# Side-chain swaps in a nanobody against a TetR family regulator

The target was a TetR family transcriptional regulator from Burkholderiaceae.

Target sequence: MREVARELGVDAALIAHHFGTKETLWLAVVEQIAELAVPMFDAMRALRTSPLPHRDRVRRAIELCVDHEFDEPDMGMFFSTAATEVGGRLDRLQEQIVRPYYDVMFPLLSDAVEAGVIRPVEPTVLFFMIASAIGTTVSYSHMMLEYTSLPTQPDAFRKAVVDVAFNVVGG

Starting nanobody, numbered sequentially rather than by an antibody scheme: QVQLQESGGGLVQAGGSLRLSCAASGNTFILSSKGWYRQAPGKEREFVAAIFSDDESIYADSVKGRFTISRDNAKNTVYLQMNSLKPEDTAVYYCASFRFSYWGQGTQVTVSS

Co-folded model of the target and the binder:
């Protein structure tokens, strides 16, 4: 809250004076995260109509998600924080981030399951597991440094996250 | 952290060709996916093409068969070869790393009929 106020150049006392200002800042963050993800969503929509085999469409979608998370690690941290939200905040998160993400990713997973090129698992559960795992792994990679130096090797780390996530989907 | 600079735009007659370049500097994620987007006056920004870490690529239906995305990892540069240009391709073209720290100023492509 205070850090966002400083970034926007607004007086903290002015923000505290307005009823609902914390909710307004929350919504602004959600909108920003959603806007930054639009290019990724557009590329994923193109995957579904591409000539790539269904299995490859899933791998490329995972690559796009991983690359986006390296750019916007706040998205993974935001999902983690928002997991306990209810009411209006949950509604906005669902509408602006989760639904658009699900709408582009679920068809790719579902098509691959139906084509028999990934394991016959429930695609909605798979979506939530993969999205959460990618976000958390990339956003919290500093914890990983206690156990491996892999996060200090950017291209190798990226490849490892993509490979592991793709193995999870049974590809 | 990442800075993107597009170049190679210009005015061209329908049926002509242009090659756009996007030089990236800053970070070390050379193998990340890269893309091209465009925005025509009064329209939303739209996806054009993306290239993946192993040079596999995908295209919007409107440009498929006419545009080719490629990259030179040694120069950290992405290219968009645009052939058989149509007036409908007139737009400002933006490159993106799917590390979307910045959209550059873009490069104007104008296709006259």
């Amino acid at each position: 809250m205070r850090e966002v106020a400083r970034e926007l150049g607004v007086d903290a006392a002015l923000i505290a004076h307005h009823f609902g200002t914390k909710e307004t800042l929350w919504l602004a963050v959600v909108e920003q995260i959603a806007e930054l993800a639009v290019p990724m969503f557009d590329a994923m929509r193109a995957l579904r109509t591409s000539p790539l085999p269904h299995r490859d469409r899933v791998r490329r979608a995972i690559e796009l998600c991983v690359d986006h998370e390296f750019d916007e690690p706040d998205m993974g941290m935001f999902f983690s924080t928002a997991a306990t939200e209810v009411g209006g905040r949950l509604d906005r998160l669902q509408e602006q981030i989760v639904r658009p993400y699900y709408d582009v990713m679920f068809p790719l997973l579902s098509d691959a399951v139906e084509a028999g090129v990934i394991r016959p698992v429930e695609p909605t559960v798979l979506f939530f597991m993969i999205a959460s795992a990618i976000g958390t792994t990339v956003s919290y990679s500093h914890m990983m440094l206690e156990y491996t130096s892999l996060p200090t090797q950017p291209d190798a780390f990226r490849k490892a996250v993509v490979d592991v996530a793709f193995n999870v989907v049974g590809g | 952290q990442v800075q993107l600079q597009e170049s190679g735009g210009g005015l061209v007659q329908a049926g002509g060709s242009l090659r756009l370049s996007c030089a990236a500097s800053g970070n070390t994620f050379i193998l990340s996916s890269k893309g091209w987007y465009r925005q025509a006056p009064g329209k939303e920004r739209e996806f054009v093409a993306a290239i993946f870490s192993d040079d596999e690529s995908i295209y919007a239906d409107s440009v498929k068969g006419r545009f080719t995305i490629s990259r030179d990892n040694a120069k950290n540069t992405v290219y968009l070869q645009m052939n058989s240009l149509k007036p409908e391709d007139t737009a400002v073209y933006y490159c993106a790393s799917f590390r979307f720290s910045y959209w550059g100023q873009g490069t104007q492509v104008t296709v006259s009929s």

All structures and binding changes described here were computed, not measured.

## Ser33 to Asp and Ile58 to Trp

In the nanobody's CDR1, Ser33 hydrogen-bonded to target Asp67, while Ile58 in CDR2 lay against target Ala46, Leu47 and Leu52. Computed binding went down sharply, and the starting design remained the parent. No reliable pose emerged. Aspartate may have repelled Asp67, or tryptophan may have been too bulky.

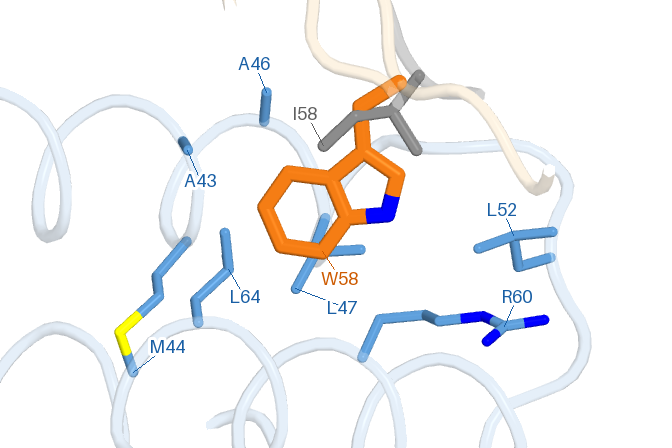
Ile58 to Trp overlaid on the parent's pose, with the old side chain gray, the new one orange and target residues, including Ala46, Leu47 and Leu52, blue. These views use one predicted model apiece and draw its polar contacts as dashes; the discussion ignores those that don't recur across predictions.

## Leu31 to Thr and Phe52 to Leu

Leu31 in CDR1 touched target Asp155, and Phe52 in CDR2 rested on target Arg60, Glu63 and Leu64. The variant was expected to be a far weaker binder. It could not be placed with confidence, perhaps because the smaller side chains offered too little packing surface.

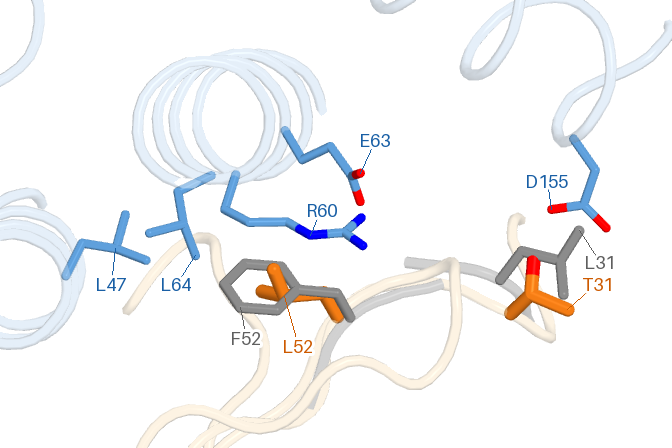
Leu31 to Thr and Phe52 to Leu, overlaid near target Arg60, Leu64 and Asp155.

## Phe98 to Leu and Phe100 to Ile

In CDR3, Phe98 contacted target Pro39, Ala43 and Leu64, while Phe100 grazed target Leu36 and Asp71. The swaps were predicted to impair binding severely, leaving no dependable pose. The more engaged ring, Phe98, was plausibly the greater loss, though neither swap was tested alone.

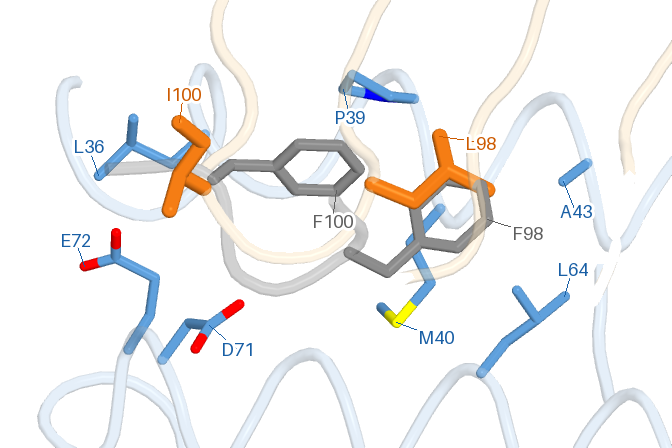
Phe98 to Leu and Phe100 to Ile, with target Leu36, Pro39, Leu64 and Asp71.

## Ser57 to Ala

Ser57 in CDR2 had no lasting contact with the target. Its replacement was computed to be favorable, and this variant became the parent. Ala57 made no steady contact either, and framework Phe47 lost its contact with target Asp42. The contacts did not explain the gain.

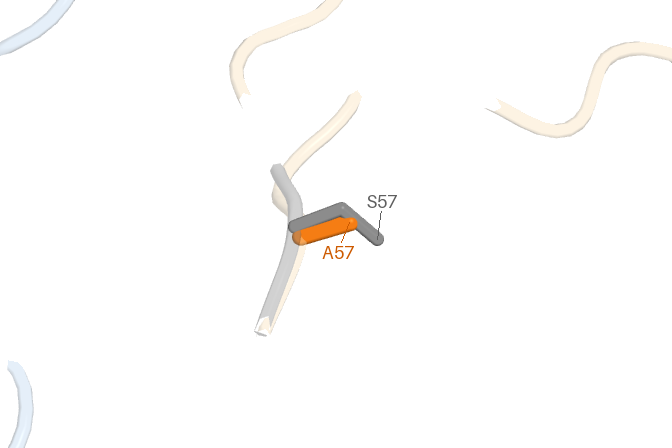
Ser57 to Ala, with no target residue near enough to show.

## Phe52 to Ser and Ser101 to Val

Phe52 covered target Arg60, Glu63 and Leu64, and Ser101 in CDR3 hydrogen-bonded to the backbone of target Leu36. The pair was expected to reduce affinity greatly. No trustworthy pose was found. Trading a broad ring for a small polar group probably hurt, although valine may have contributed.

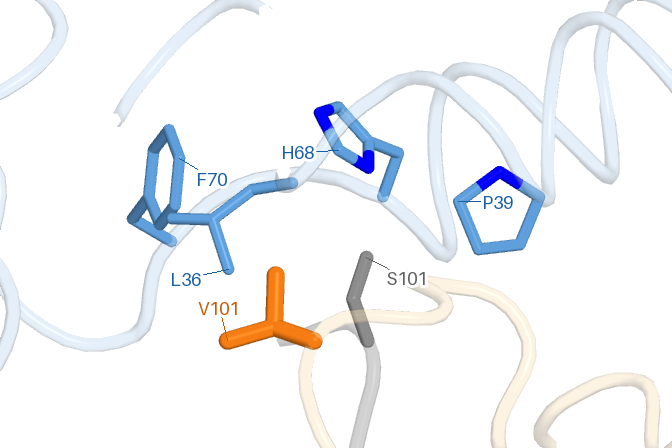
Ser101 to Val, overlaid near target Leu36 and Pro39.

## Ser32 to Leu and Asp54 to Arg

Ser32 in CDR1 brushed target Asp67 and Arg158, while Asp54 in CDR2 formed a salt bridge with target Arg60. Computed binding fell steeply, and the pose became uncertain. The charge reversal likely set two arginines against each other, and leucine may have added crowding.

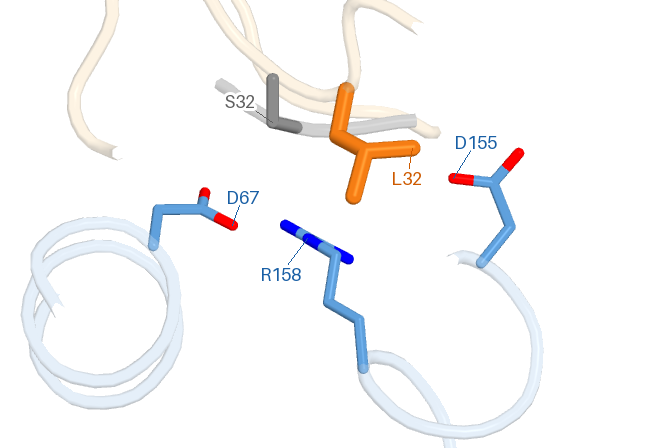
Ser32 to Leu, overlaid near target Asp67, Asp155 and Arg158.

## Phe52 to Ile and Ile58 to Ala

These CDR2 residues covered neighboring target patches: Arg60, Glu63 and Leu64 for Phe52, and Ala46, Leu47 and Leu52 for Ile58. Shrinking both was computed to be highly unfavorable. No convincing complex resulted, presumably because too much hydrophobic surface had gone.

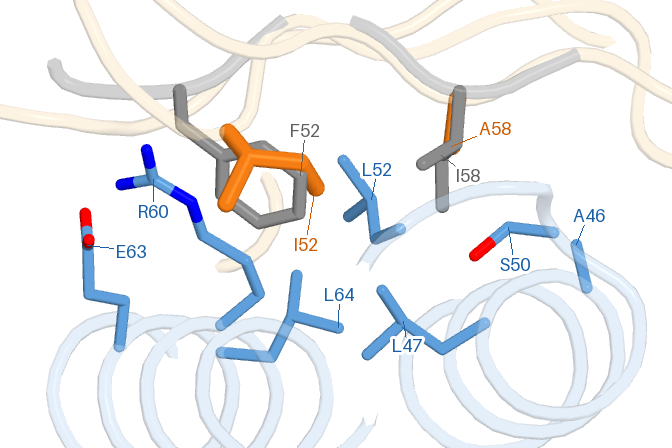
Phe52 to Ile and Ile58 to Ala, overlaid near target Leu47, Leu52, Arg60 and Leu64.

## Ser101 to Leu

The parent's Ser101 made a hydrogen bond to the backbone of target Leu36. This swap was predicted to impair binding and was dropped. Leu101 leaned against Leu36 instead, and binder Arg99 gained a salt bridge with target Asp71. Leucine's bulk may have fitted poorly despite these contacts.

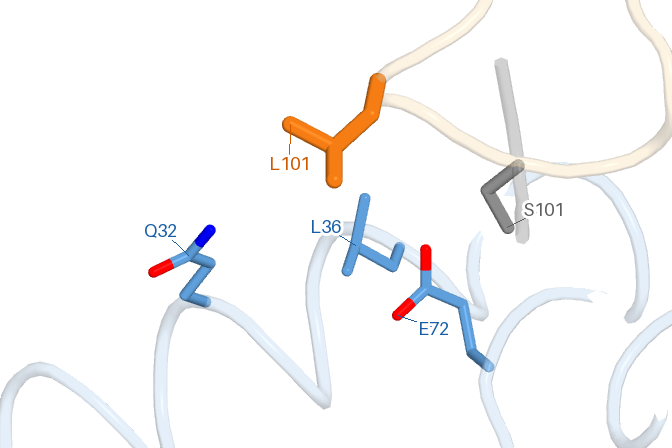
Ser101 to Leu, with target Gln32, Leu36 and Glu72.

## Ile58 to Leu and Arg99 to Asn

Ile58 touched target Ala46, Leu47 and Leu52, and Arg99 in CDR3 lay against target Asp67. A much weaker binder was expected from this pair.

Leu58 no longer reached target Leu52. Asn99 kept the Asp67 contact, it and binder Phe100 gained backbone hydrogen bonds to target Asp71, and binder Phe47 again met target Asp42. The lost hydrophobic contact may have outweighed these additions.

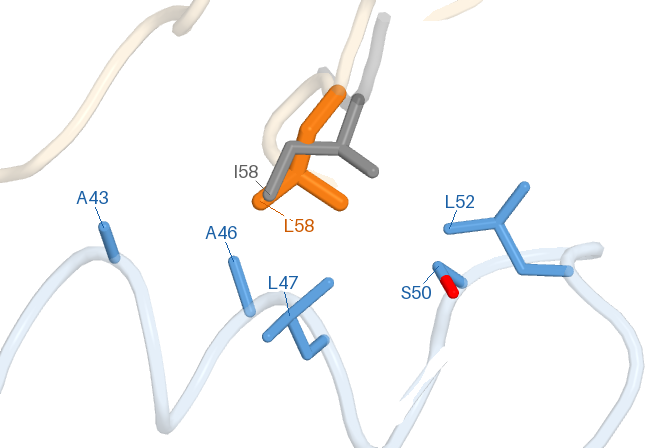
Ile58 to Leu, with target Ala46, Leu47 and Leu52.

## Phe29 to Arg

Phe29 in CDR1 sat against target Pro154. With arginine there, computed binding went down. Arg29 formed a salt bridge with target Asp155 instead, while binder Phe47 regained target Asp42 and binder Phe52 lost target Glu63. A charge pair was probably a poor exchange for nonpolar packing here.

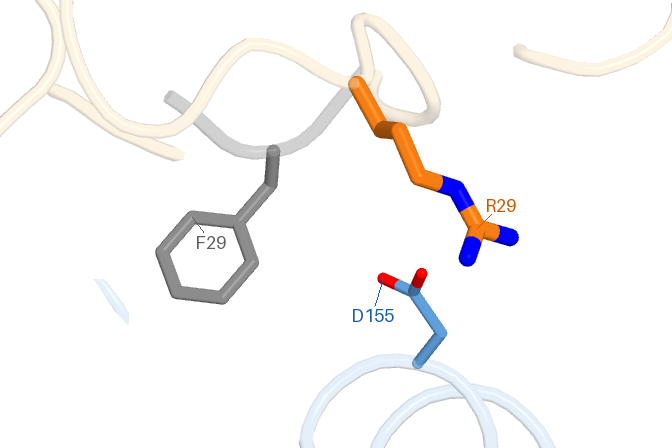
Phe29 to Arg, with target Asp155.

## Phe100 to Asp and Ser101 to Pro

In the parent, Phe100 rested on target Asp71, and Ser101 hydrogen-bonded to the backbone of target Leu36. The swaps were predicted to improve binding, and both were carried forward.

Asp100 had no stable target contact, while Pro101 nestled against Leu36. Binder Arg99 gained a salt bridge with Asp71, and binder Phe52 lost target Glu63. Leucine at 101 had gained the same contacts, so these alone did not explain the result. Proline may have stiffened the loop, or aspartate may have suited an exposed position.

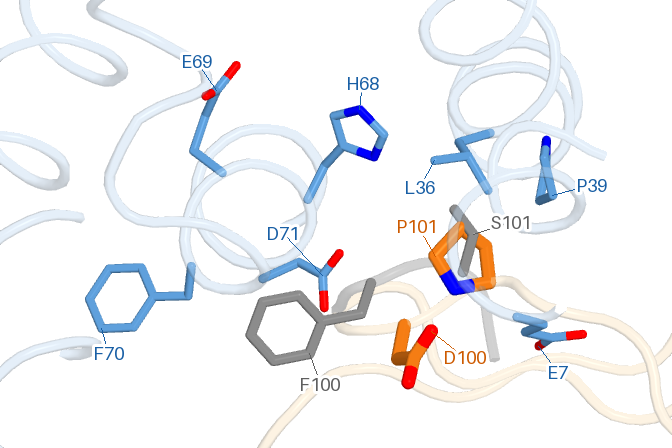
Phe100 to Asp and Ser101 to Pro, with target Leu36, Pro39 and Asp71.

## Phe29 to Leu

Binder Phe29 now touched target Phe70 as well as Pro154. Leucine was expected to enhance affinity, giving a new parent. Leu29 kept both contacts and added target Asp155 and Arg158. The backbone of binder Leu31 gained a hydrogen bond to Asp155, and binder Phe52 recovered target Glu63. A smaller, still hydrophobic side chain may have let CDR1 settle closer.

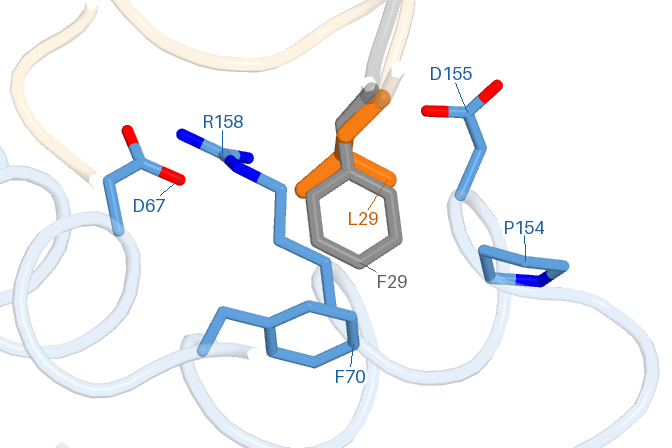
Phe29 to Leu, with target Phe70, Pro154, Asp155 and Arg158.

## Ile58 to Val

Ile58 spanned target Ala46, Leu47 and Leu52. Trimming it by one carbon was computed to be very unfavorable. Val58 missed Leu52, although binder Phe52 picked up target Leu47. Leucine had lost the same contact, suggesting that isoleucine's length and branching both mattered.

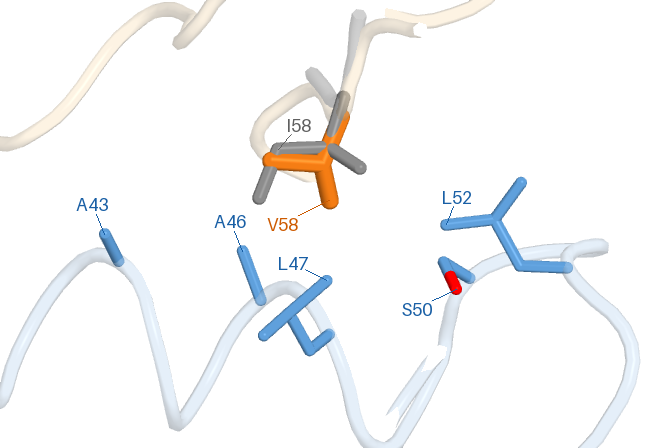
Ile58 to Val, with target Ala46, Leu47 and Leu52.

## Phe52 to Ala

The Phe52 ring lay across target Arg60, Glu63 and Leu64. Without it, computed binding dropped drastically, and no credible pose remained. This single swap supported what the paired ones had suggested: the patch likely needed a large, flat side chain.

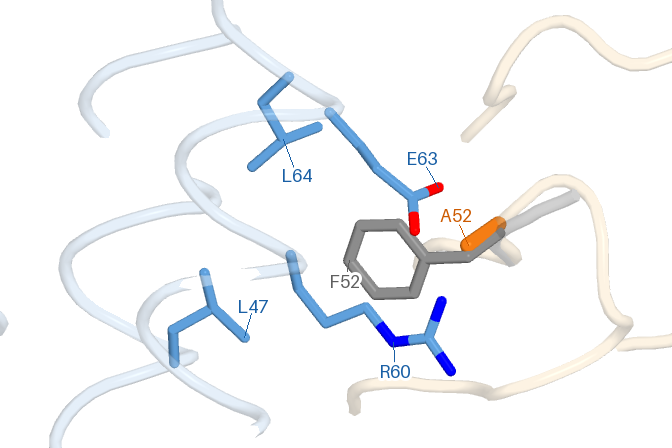
Phe52 to Ala, overlaid near target Leu47, Arg60, Glu63 and Leu64.

## Ser53 to Arg

Ser53 in CDR2 hydrogen-bonded to target Glu63. The swap was predicted to impair binding heavily, and the nanobody's placement became unreliable. Although arginine can pair with glutamate, it was perhaps too long for a site that suited serine.

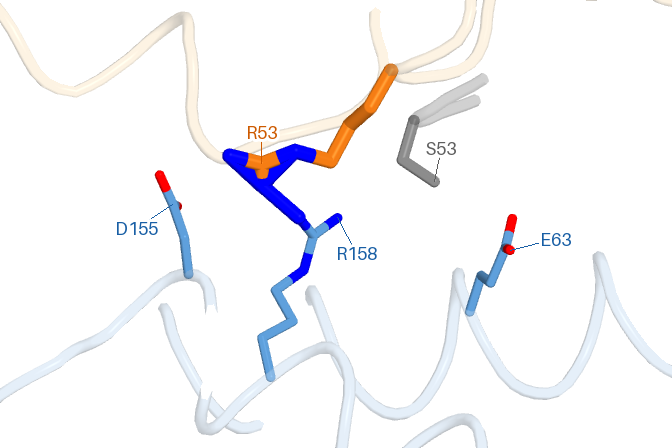
Ser53 to Arg, with target Glu63, Asp155 and Arg158.

## Asp54 to Asn

Asp54 held the salt bridge to target Arg60. The variant was expected to be a far weaker binder and had no well-defined pose. Asparagine is similar in size but neutral, so the negative charge was probably what counted.

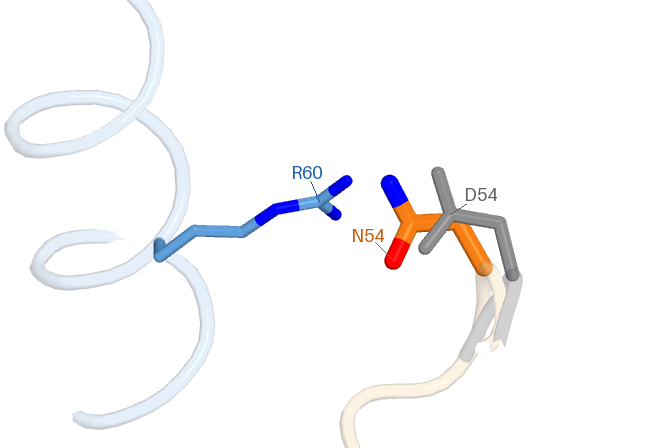
Asp54 to Asn, overlaid near target Arg60.

## Phe98 to Tyr and Arg99 to Ala

Phe98 contacted target Pro39, Met40, Ala43 and Leu64 and made a backbone hydrogen bond to target His68. Arg99 lay against target Asp71 in a salt bridge. Computed binding went up, and both swaps were kept.

Tyr98 preserved the ring's packing without the His68 bond. Ala99 touched target Asp67 instead of Asp71, and binder Phe52 gained target Leu47. Shedding a long, flexible side chain may have helped, but neither swap could be credited alone.

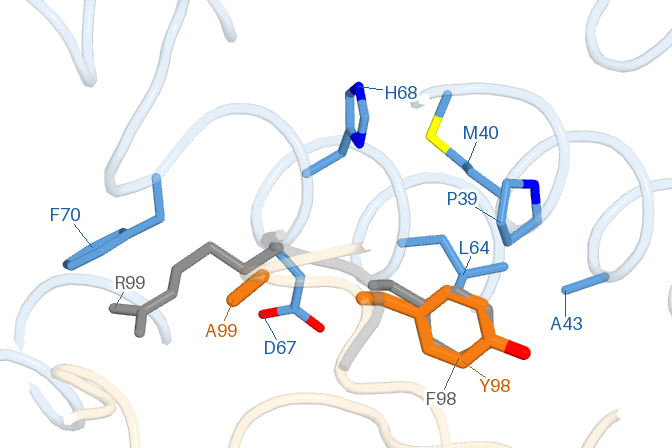
Phe98 to Tyr and Arg99 to Ala, with target Pro39, Met40, Leu64 and Asp67.

## The resulting nanobody and the target's preferences

The best design carried Leu29, Ala57, Tyr98, Ala99, Asp100 and Pro101, and was expected to be a much stronger binder than the starting nanobody.

Final sequence: QVQLQESGGGLVQAGGSLRLSCAASGNTLILSSKGWYRQAPGKEREFVAAIFSDDEAIYADSVKGRFTISRDNAKNTVYLQMNSLKPEDTAVYYCASYADPYWGQGTQVTVSS

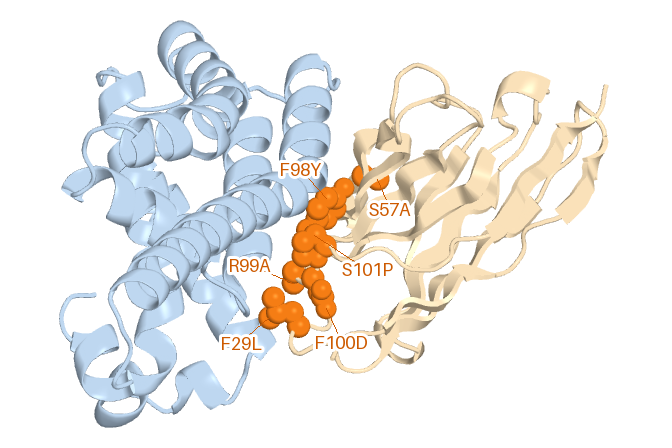
The final complex, with the target pale blue, the binder pale orange and the changed side chains as orange spheres.

The predictions favored preserving the binder's CDR2 contacts: aromatic Phe52 against target Arg60 and Leu64, small polar Ser53 at target Glu63, negative Asp54 opposite Arg60, and Ile58 reaching target Leu52. In CDR1, they favored a medium-sized hydrophobic residue at 29, beside target Phe70 and Pro154. Binder Ser33 kept its bonds to target Asp67, and framework Tyr37 and Trp103 stayed against target Pro39.

In CDR3, the predictions favored an aromatic ring at 98 followed by alanine, aspartate and proline, although that evidence came from paired swaps. They argued against shrinking Phe52, reshaping Ile58, removing the charge of Asp54, or placing arginine at 29 or 53 or leucine at 101. Overall, close nonpolar fit and the existing CDR2 polar contacts appeared to matter more to computed binding than extra salt bridges.